The surface covered by this binder, on a helicase-associated domain-containing protein, consists of loops with exposed backbone and nonpolar side chains, bordered by helices that carry a tyrosine, an arginine and a lysine.

Target sequence: MTTYESKPVAKWNTRDFQAYLKAEHERLYGVPYVPFRGYQAEAGMLGRWVGTKRKPGEHGAELTKRFIDLCFAEYKPSLEYPGLSFGFMQTFMGRNLQRASSALAAEQQRAERNEGVDNTWF

Starting minibinder, 88 residues: MTAEEVGRRVRELLSQRPVTDEALQEAIEVVEENMDSLSGSELDQLANILGYYMILPLKDLSPETRKRYDEFYDVLKDRIMDLAEEEQ

Predicted structure:
């Protein structure tokens, strides 16, 4: 039902990421998603990562999604901490950004080898 | 009502144990009745209060109440984001 499902991750905006976080959190943990400091603060954090109309993001949509996916895969809900949020991911699970970056780089390198990409292809 | 009065009422209703369908529905109504008079930042704070209080109790409520809450929470989020975009 969400608009993010109908487009490539590269085209996801802040609201698409908010919808993705809600949907995946509900699917994986069975409890509602609550942003760490509210939706406006979350939008600011996501905008800094993904980019806005006014400025490019620090990481881009693809890396941000991979980071989120790794955080969801790593986190184990408990009675004391039954859920997760992007604010928490950014603050306490930052190691997954390097993991996501390495995985993306490896995938791009394999794709370039499979296509025979070198300087003459650009 | 002011944002502080709404927030106090929501906390009062949702700090009961167990949280009842009726208490949540009343909390939703209090926020809903005041949405047009509150800023995006104020509504965001209320959404945060509402969300944190309901993370664990929501599953124990009736399917009808859970649906109303989920639908209202989405309406609230959209209003917050619309107001934030208008203020830019």
């Amino acid at each position: 039902m969400t608009t993010y499902e109908s487009k490539p991750v590269a085209k996801w905006n802040t609201r698409d990421f908010q919808a993705y976080l809600k949907a995946e959190h509900e699917r994986l943990y069975g409890v509602p998603y609550v942003p760490f400091r509210g939706y406006q603060a979350e939008a600011g954090m996501l905008g800094r990562w993904v980019g806005t109309k006014r400025k490019p993001g620090e990481h881009g949509a693809e890396l941000t999604k991979r980071f989120i996916d790794l955080c969801f895969a790593e986190y184990k809900p408990s009675l004391e901490y039954p859920g997760l949020s992007f604010g928490f991911m950014q603050t306490f699970m930052g190691r997954n950004l390097q993991r996501a970056s390495s995985a993306l780089a490896a995938e791009q390198q394999r794709a370039e080898r499979n296509e025979g990409v070198d300087n003459t292809w650009f | 009502m002011t944002a502080e009065e709404v927030g106090r009422r929501v906390r009062e209703l949702l700090s009961q144990r167990p949280v009842t369908d009726e208490a949540l529905q009343e909390a939703i109504e209090v926020v809903e009745e005041n949405m047009d008079s509150l800023s995006g930042s104020e509504l965001d704070q209320l959404a945060n209060i509402l969300g944190y209080y309901m993370i664990l109790p929501l599953k124990d409520l009736s399917p009808e109440t859970r649906k109303r809450y989920d639908e209202f929470y989405d309406v609230l989020k959209d209003r917050i984001m619309d107001l934030a975009e208008e203020e830019q």

At the start, the binder's third helix lay along the target stretch from Val31 to Gln40, while its fourth helix met target residues including Arg15, Lys22 and Tyr39. Nothing was measured in a laboratory: all structures were predicted, and each effect was judged from the computed interface. Each trial altered the best binder so far, called the current lead.

Trial 1, Asp70Ala, gave a predicted loss. The aspartate, on the fourth helix, had formed a salt bridge with target Lys22 while sitting near the like-charged target Glu26. Alanine made no lasting contact, suggesting that the attraction had outweighed the repulsion. Asp70 stayed.

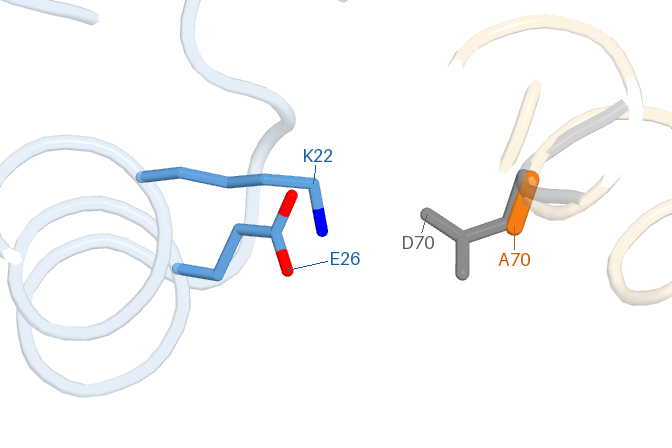
Asp70Ala beside target Lys22 and Glu26, with the old side chain gray, the new one orange and target residues blue. Throughout, dashed lines are the polar contacts of just the one model drawn; the discussion ignores those that don't recur across predictions.

In trial 2, Asn48Gln ranked better and became the current lead. On the third helix, asparagine had hydrogen-bonded to the backbone of target Pro35. Glutamine instead bonded to the backbone of target Gly38 and rested against that residue, probably helped by its extra methylene group.

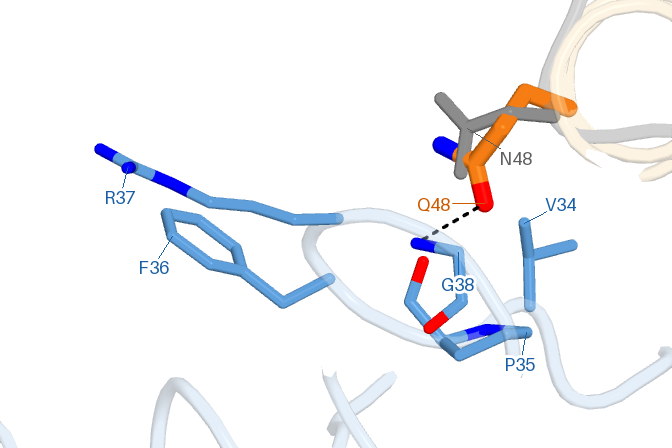
Asn48Gln with the target loop from Val34 to Gly38.

Trial 3, Asp78Leu, brought a large predicted loss and was discarded. This fourth-helix aspartate had paired with target Arg15, and with leucine the binder could not be placed reliably. A nonpolar side chain presumably could not make up for the lost charge pair.

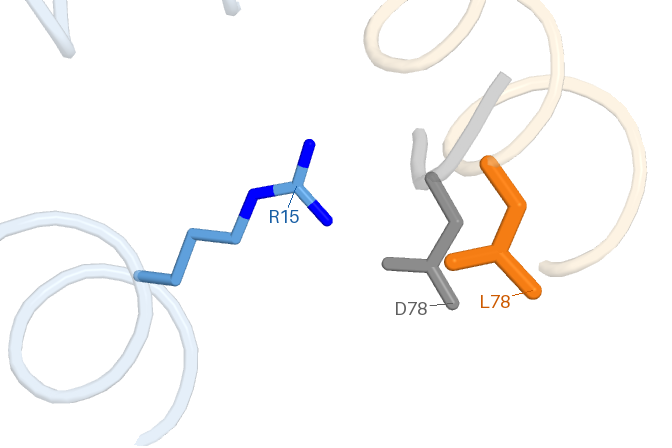
Asp78Leu with target Arg15.

Gln25His, in trial 4, left computed binding about the same and was not kept. Neither side chain at this second-helix position made steady contact with the target.

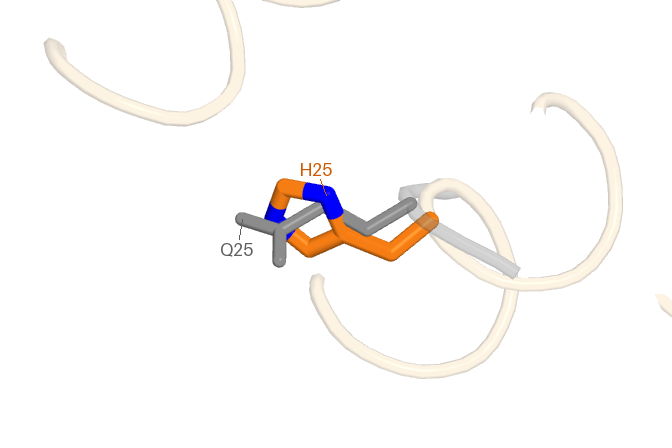
Gln25His, with no target residue near enough to draw.

Trial 5, Tyr52Lys, ranked about level with the current lead, so tyrosine remained. Its ring had leaned on target Val34 from the third helix, whereas lysine only grazed target Val34 and Phe36. That packing apparently contributed little.

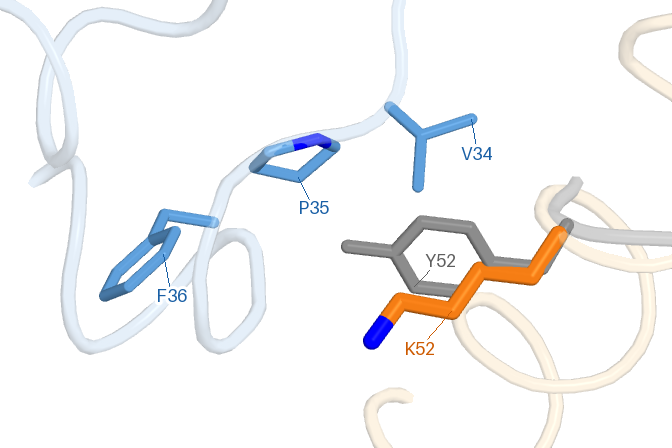
Tyr52Lys with target Val34, Pro35 and Phe36.

With Gln48Arg in trial 6, predicted binding was weaker. Arginine lay against target Arg37 and Gly38 but lacked glutamine's backbone hydrogen bond, and binder Leu58 lost its contact with target Pro32. Either loss, or the closeness of two positive charges, may have been responsible. Gln48 stayed.

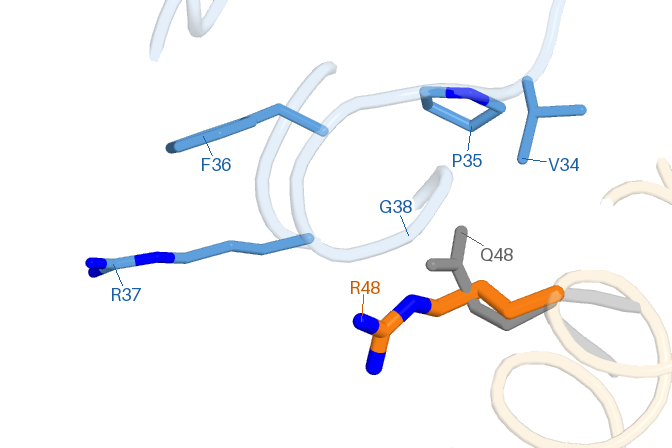
Gln48Arg with target Val34 through Gly38.

Trial 7 introduced Asp44Leu, and computed binding went down sharply. From the third helix, aspartate had nestled against target Gly38 and Tyr39 and hydrogen-bonded to the backbone of target Tyr39 and Gln40. Leucine's side chain cannot accept such bonds, which may be why no dependable complex emerged. The change was dropped.

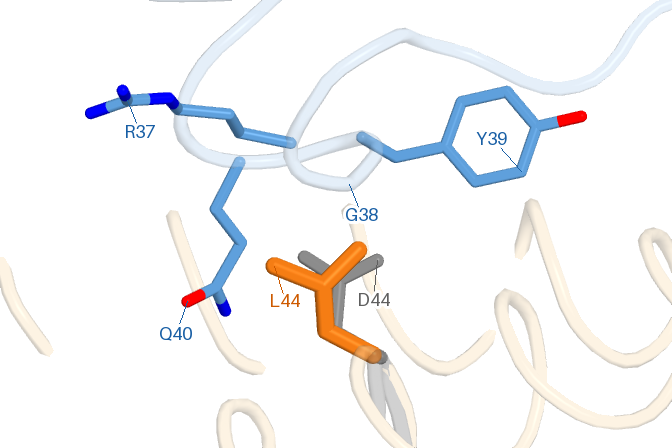
Asp44Leu, overlaid on the earlier design's pose, with target Arg37 through Gln40.

Leu58His, in trial 8, ranked far worse and was set aside. This third-helix leucine had packed against target Pro32, and with histidine the binder's placement became uncertain. A polar ring may be a poor partner for proline's nonpolar surface, although that contact alone hardly explains so large an effect.

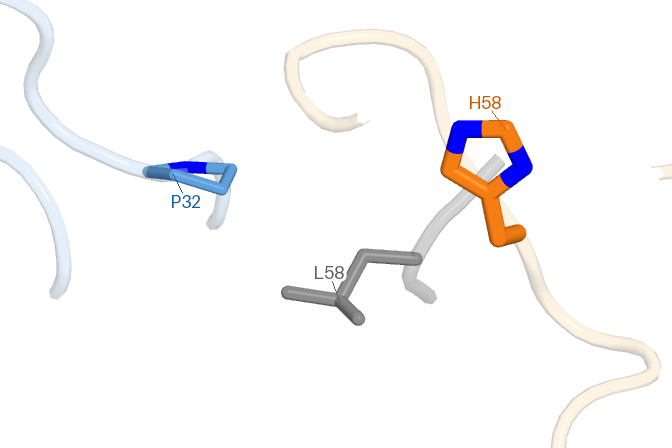
Leu58His with target Pro32.

In trial 9, Asp82Glu was predicted to diminish binding greatly. The fourth-helix aspartate had made a salt bridge with target Arg15, which glutamate merely brushed. Binder Gln48 gained a hydrogen bond to the backbone of target Phe36, but this did not compensate. Since the charge was unchanged, side-chain length seemed to matter here, and Asp82 was retained.

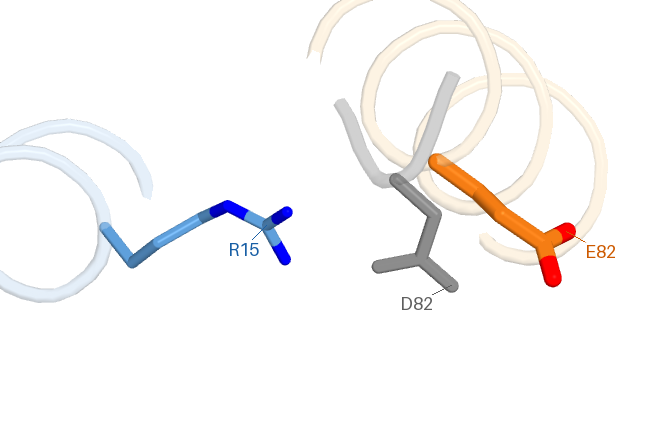
Asp82Glu with target Arg15.

Trial 10, Asp78Asn/Met81Glu, produced a large predicted loss, and neither change was kept. Asp78 had paired with target Arg15. Nearby, binder Met81 had made a backbone hydrogen bond to that arginine and packed against it and target Tyr39 and Ala43. The variant had no trustworthy bound arrangement. Removing a salt bridge or putting charge into a packed site could each do harm, and this trial could not separate them.

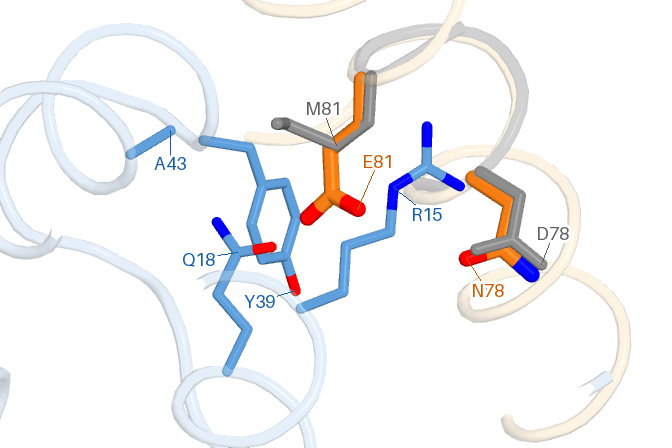
Asp78Asn/Met81Glu, overlaid on the earlier design's pose, with target Arg15, Gln18, Tyr39 and Ala43.

With Gly51Ser in trial 11, predicted binding was much weaker. Glycine, on the third helix, had only skimmed target Val34, and the serine variant could not be positioned with confidence. The contacts did not explain this, though there may have been no room for a side chain. Glycine stayed.

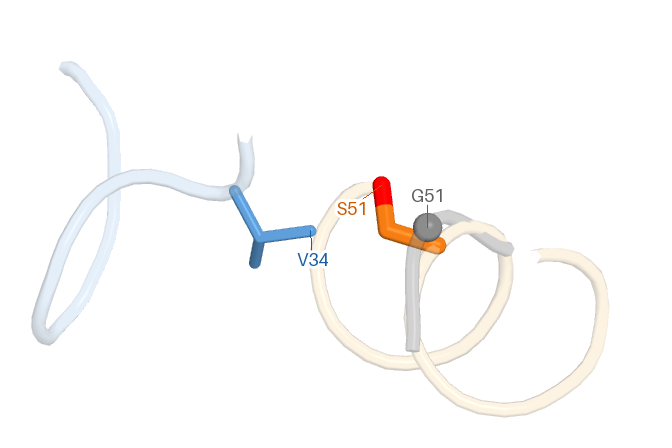
Gly51Ser with target Val34.

Trial 12, Gln48His, ranked worse and was rejected. Histidine lightly touched target Val34, Pro35 and Phe36, giving up the hydrogen bond and packing at target Gly38. Like asparagine and arginine, it did not bond to that glycine's backbone, so glutamine's combination of reach and an amide seemed the better fit.

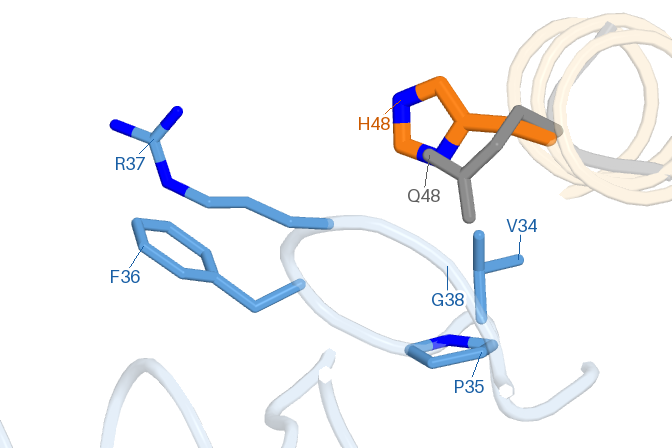
Gln48His with target Val34 through Gly38.

In trial 13, Tyr73Arg was predicted to boost binding, and it joined Gln48 in the current lead. The fourth-helix tyrosine had simply rested against target Tyr39, while arginine hydrogen-bonded both to that residue and to the backbone of target Tyr33. New packing also appeared between binder Ala47, Tyr69 and Lys77 and target Tyr39, Pro32 and Gln18, respectively. A long side chain with several hydrogen-bond donors plausibly tied the target's loop and helix to the binder together.

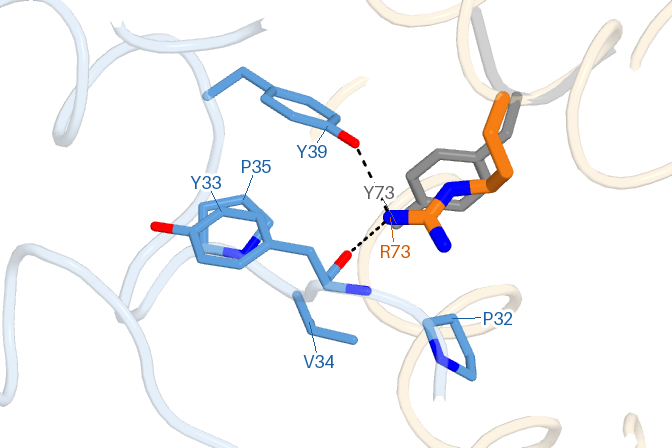
Tyr73Arg with target Pro32 through Pro35 and Tyr39.

Trial 14 made the change Glu85Asn, and computed binding went down. Near the end of the fourth helix, glutamate had formed a salt bridge with target Arg15. The shorter, neutral asparagine scarcely reached it, a likely reason for the loss. Glu85 remained.

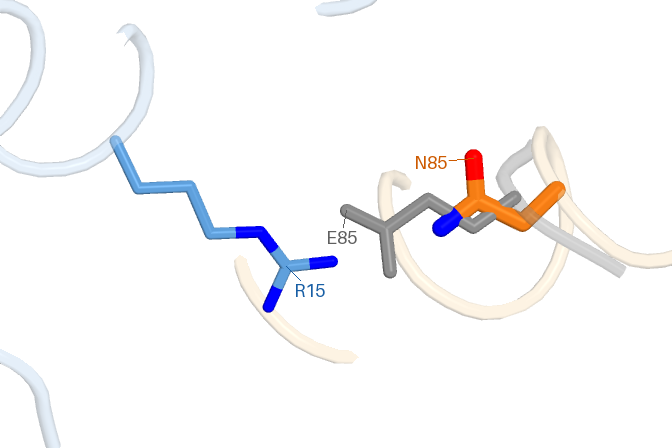
Glu85Asn with target Arg15.

Leu56Tyr/Ala84Tyr, in trial 15, gave a predicted gain, and both changes entered the current lead. On the third helix, Leu56 had by then no steady contact, whereas Tyr56 hydrogen-bonded to the backbone of target Leu79 and lay against target Pro82. On the fourth, Tyr84 kept alanine's contact with target Gln40 and added target Ala43. Elsewhere, binder Ile80 gained a backbone hydrogen bond to target Gln40, binder Met81 replaced Lys77 against target Gln18, and binder Ile55 lost contact with target Val34. The larger rings may have filled out the edges of the interface, but neither could be credited alone.

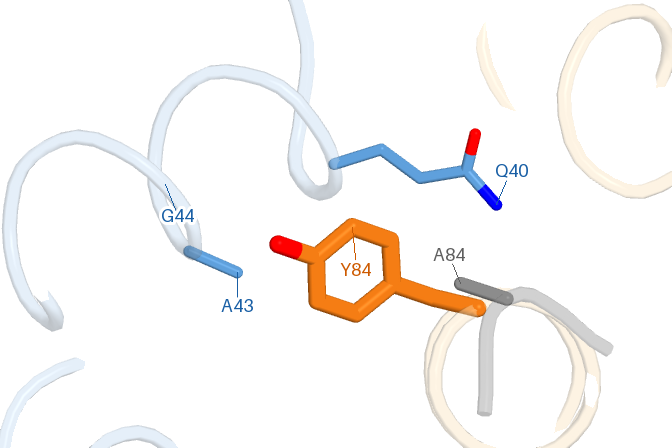
Ala84Tyr with target Gln40, Ala43 and Gly44.

Trial 16, Tyr84His, made no appreciable difference to predicted binding, and tyrosine was kept. Histidine still packed against target Gln40 but not Ala43, and binder Ile80 lost its backbone hydrogen bond to the target. Those extra contacts therefore seemed dispensable.

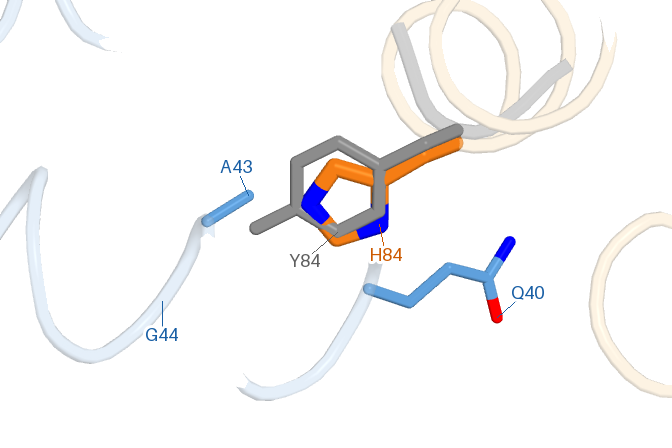
Tyr84His with target Gln40, Ala43 and Gly44.

The best design overall carried Asn48Gln/Leu56Tyr/Tyr73Arg/Ala84Tyr. It ranked far better than the start, and its interface was predicted with confidence.

Final sequence: MTAEEVGRRVRELLSQRPVTDEALQEAIEVVEENMDSLSGSELDQLAQILGYYMIYPLKDLSPETRKRYDEFRDVLKDRIMDLYEEEQ

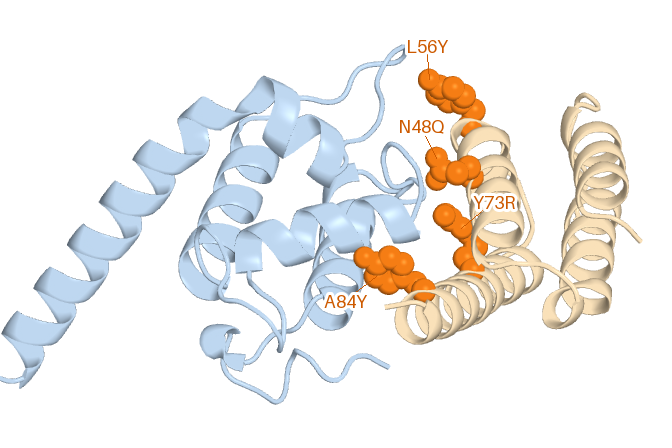
The whole final complex, with the target pale blue, the binder pale orange and side chains that differ from the start as orange spheres.

Taken together, the predictions favored a binder that offered acids to the target's basic residues: Asp78, Asp82 and Glu85 around target Arg15, and Asp70, alongside the untested Asp74, at target Lys22. They also favored hydrogen bonds to exposed target backbone, from binder Asp44, Arg73 and Gln48, the last of which bonded to target Pro35 in the final model while still lying against Gly38. Nonpolar binder side chains supplied packing, with Leu58 on target Pro32 and Met81 against target Tyr39 and Ala43. Tyrosines at binder positions 56 and 84 were favored as a pair, though histidine served about as well at 84, and positions 25 and 52 tolerated the changes tried. The predictions argued against removing the tested acids, lengthening Asp82, placing arginine or histidine at 48, putting histidine at 58, or enlarging Gly51 even to serine.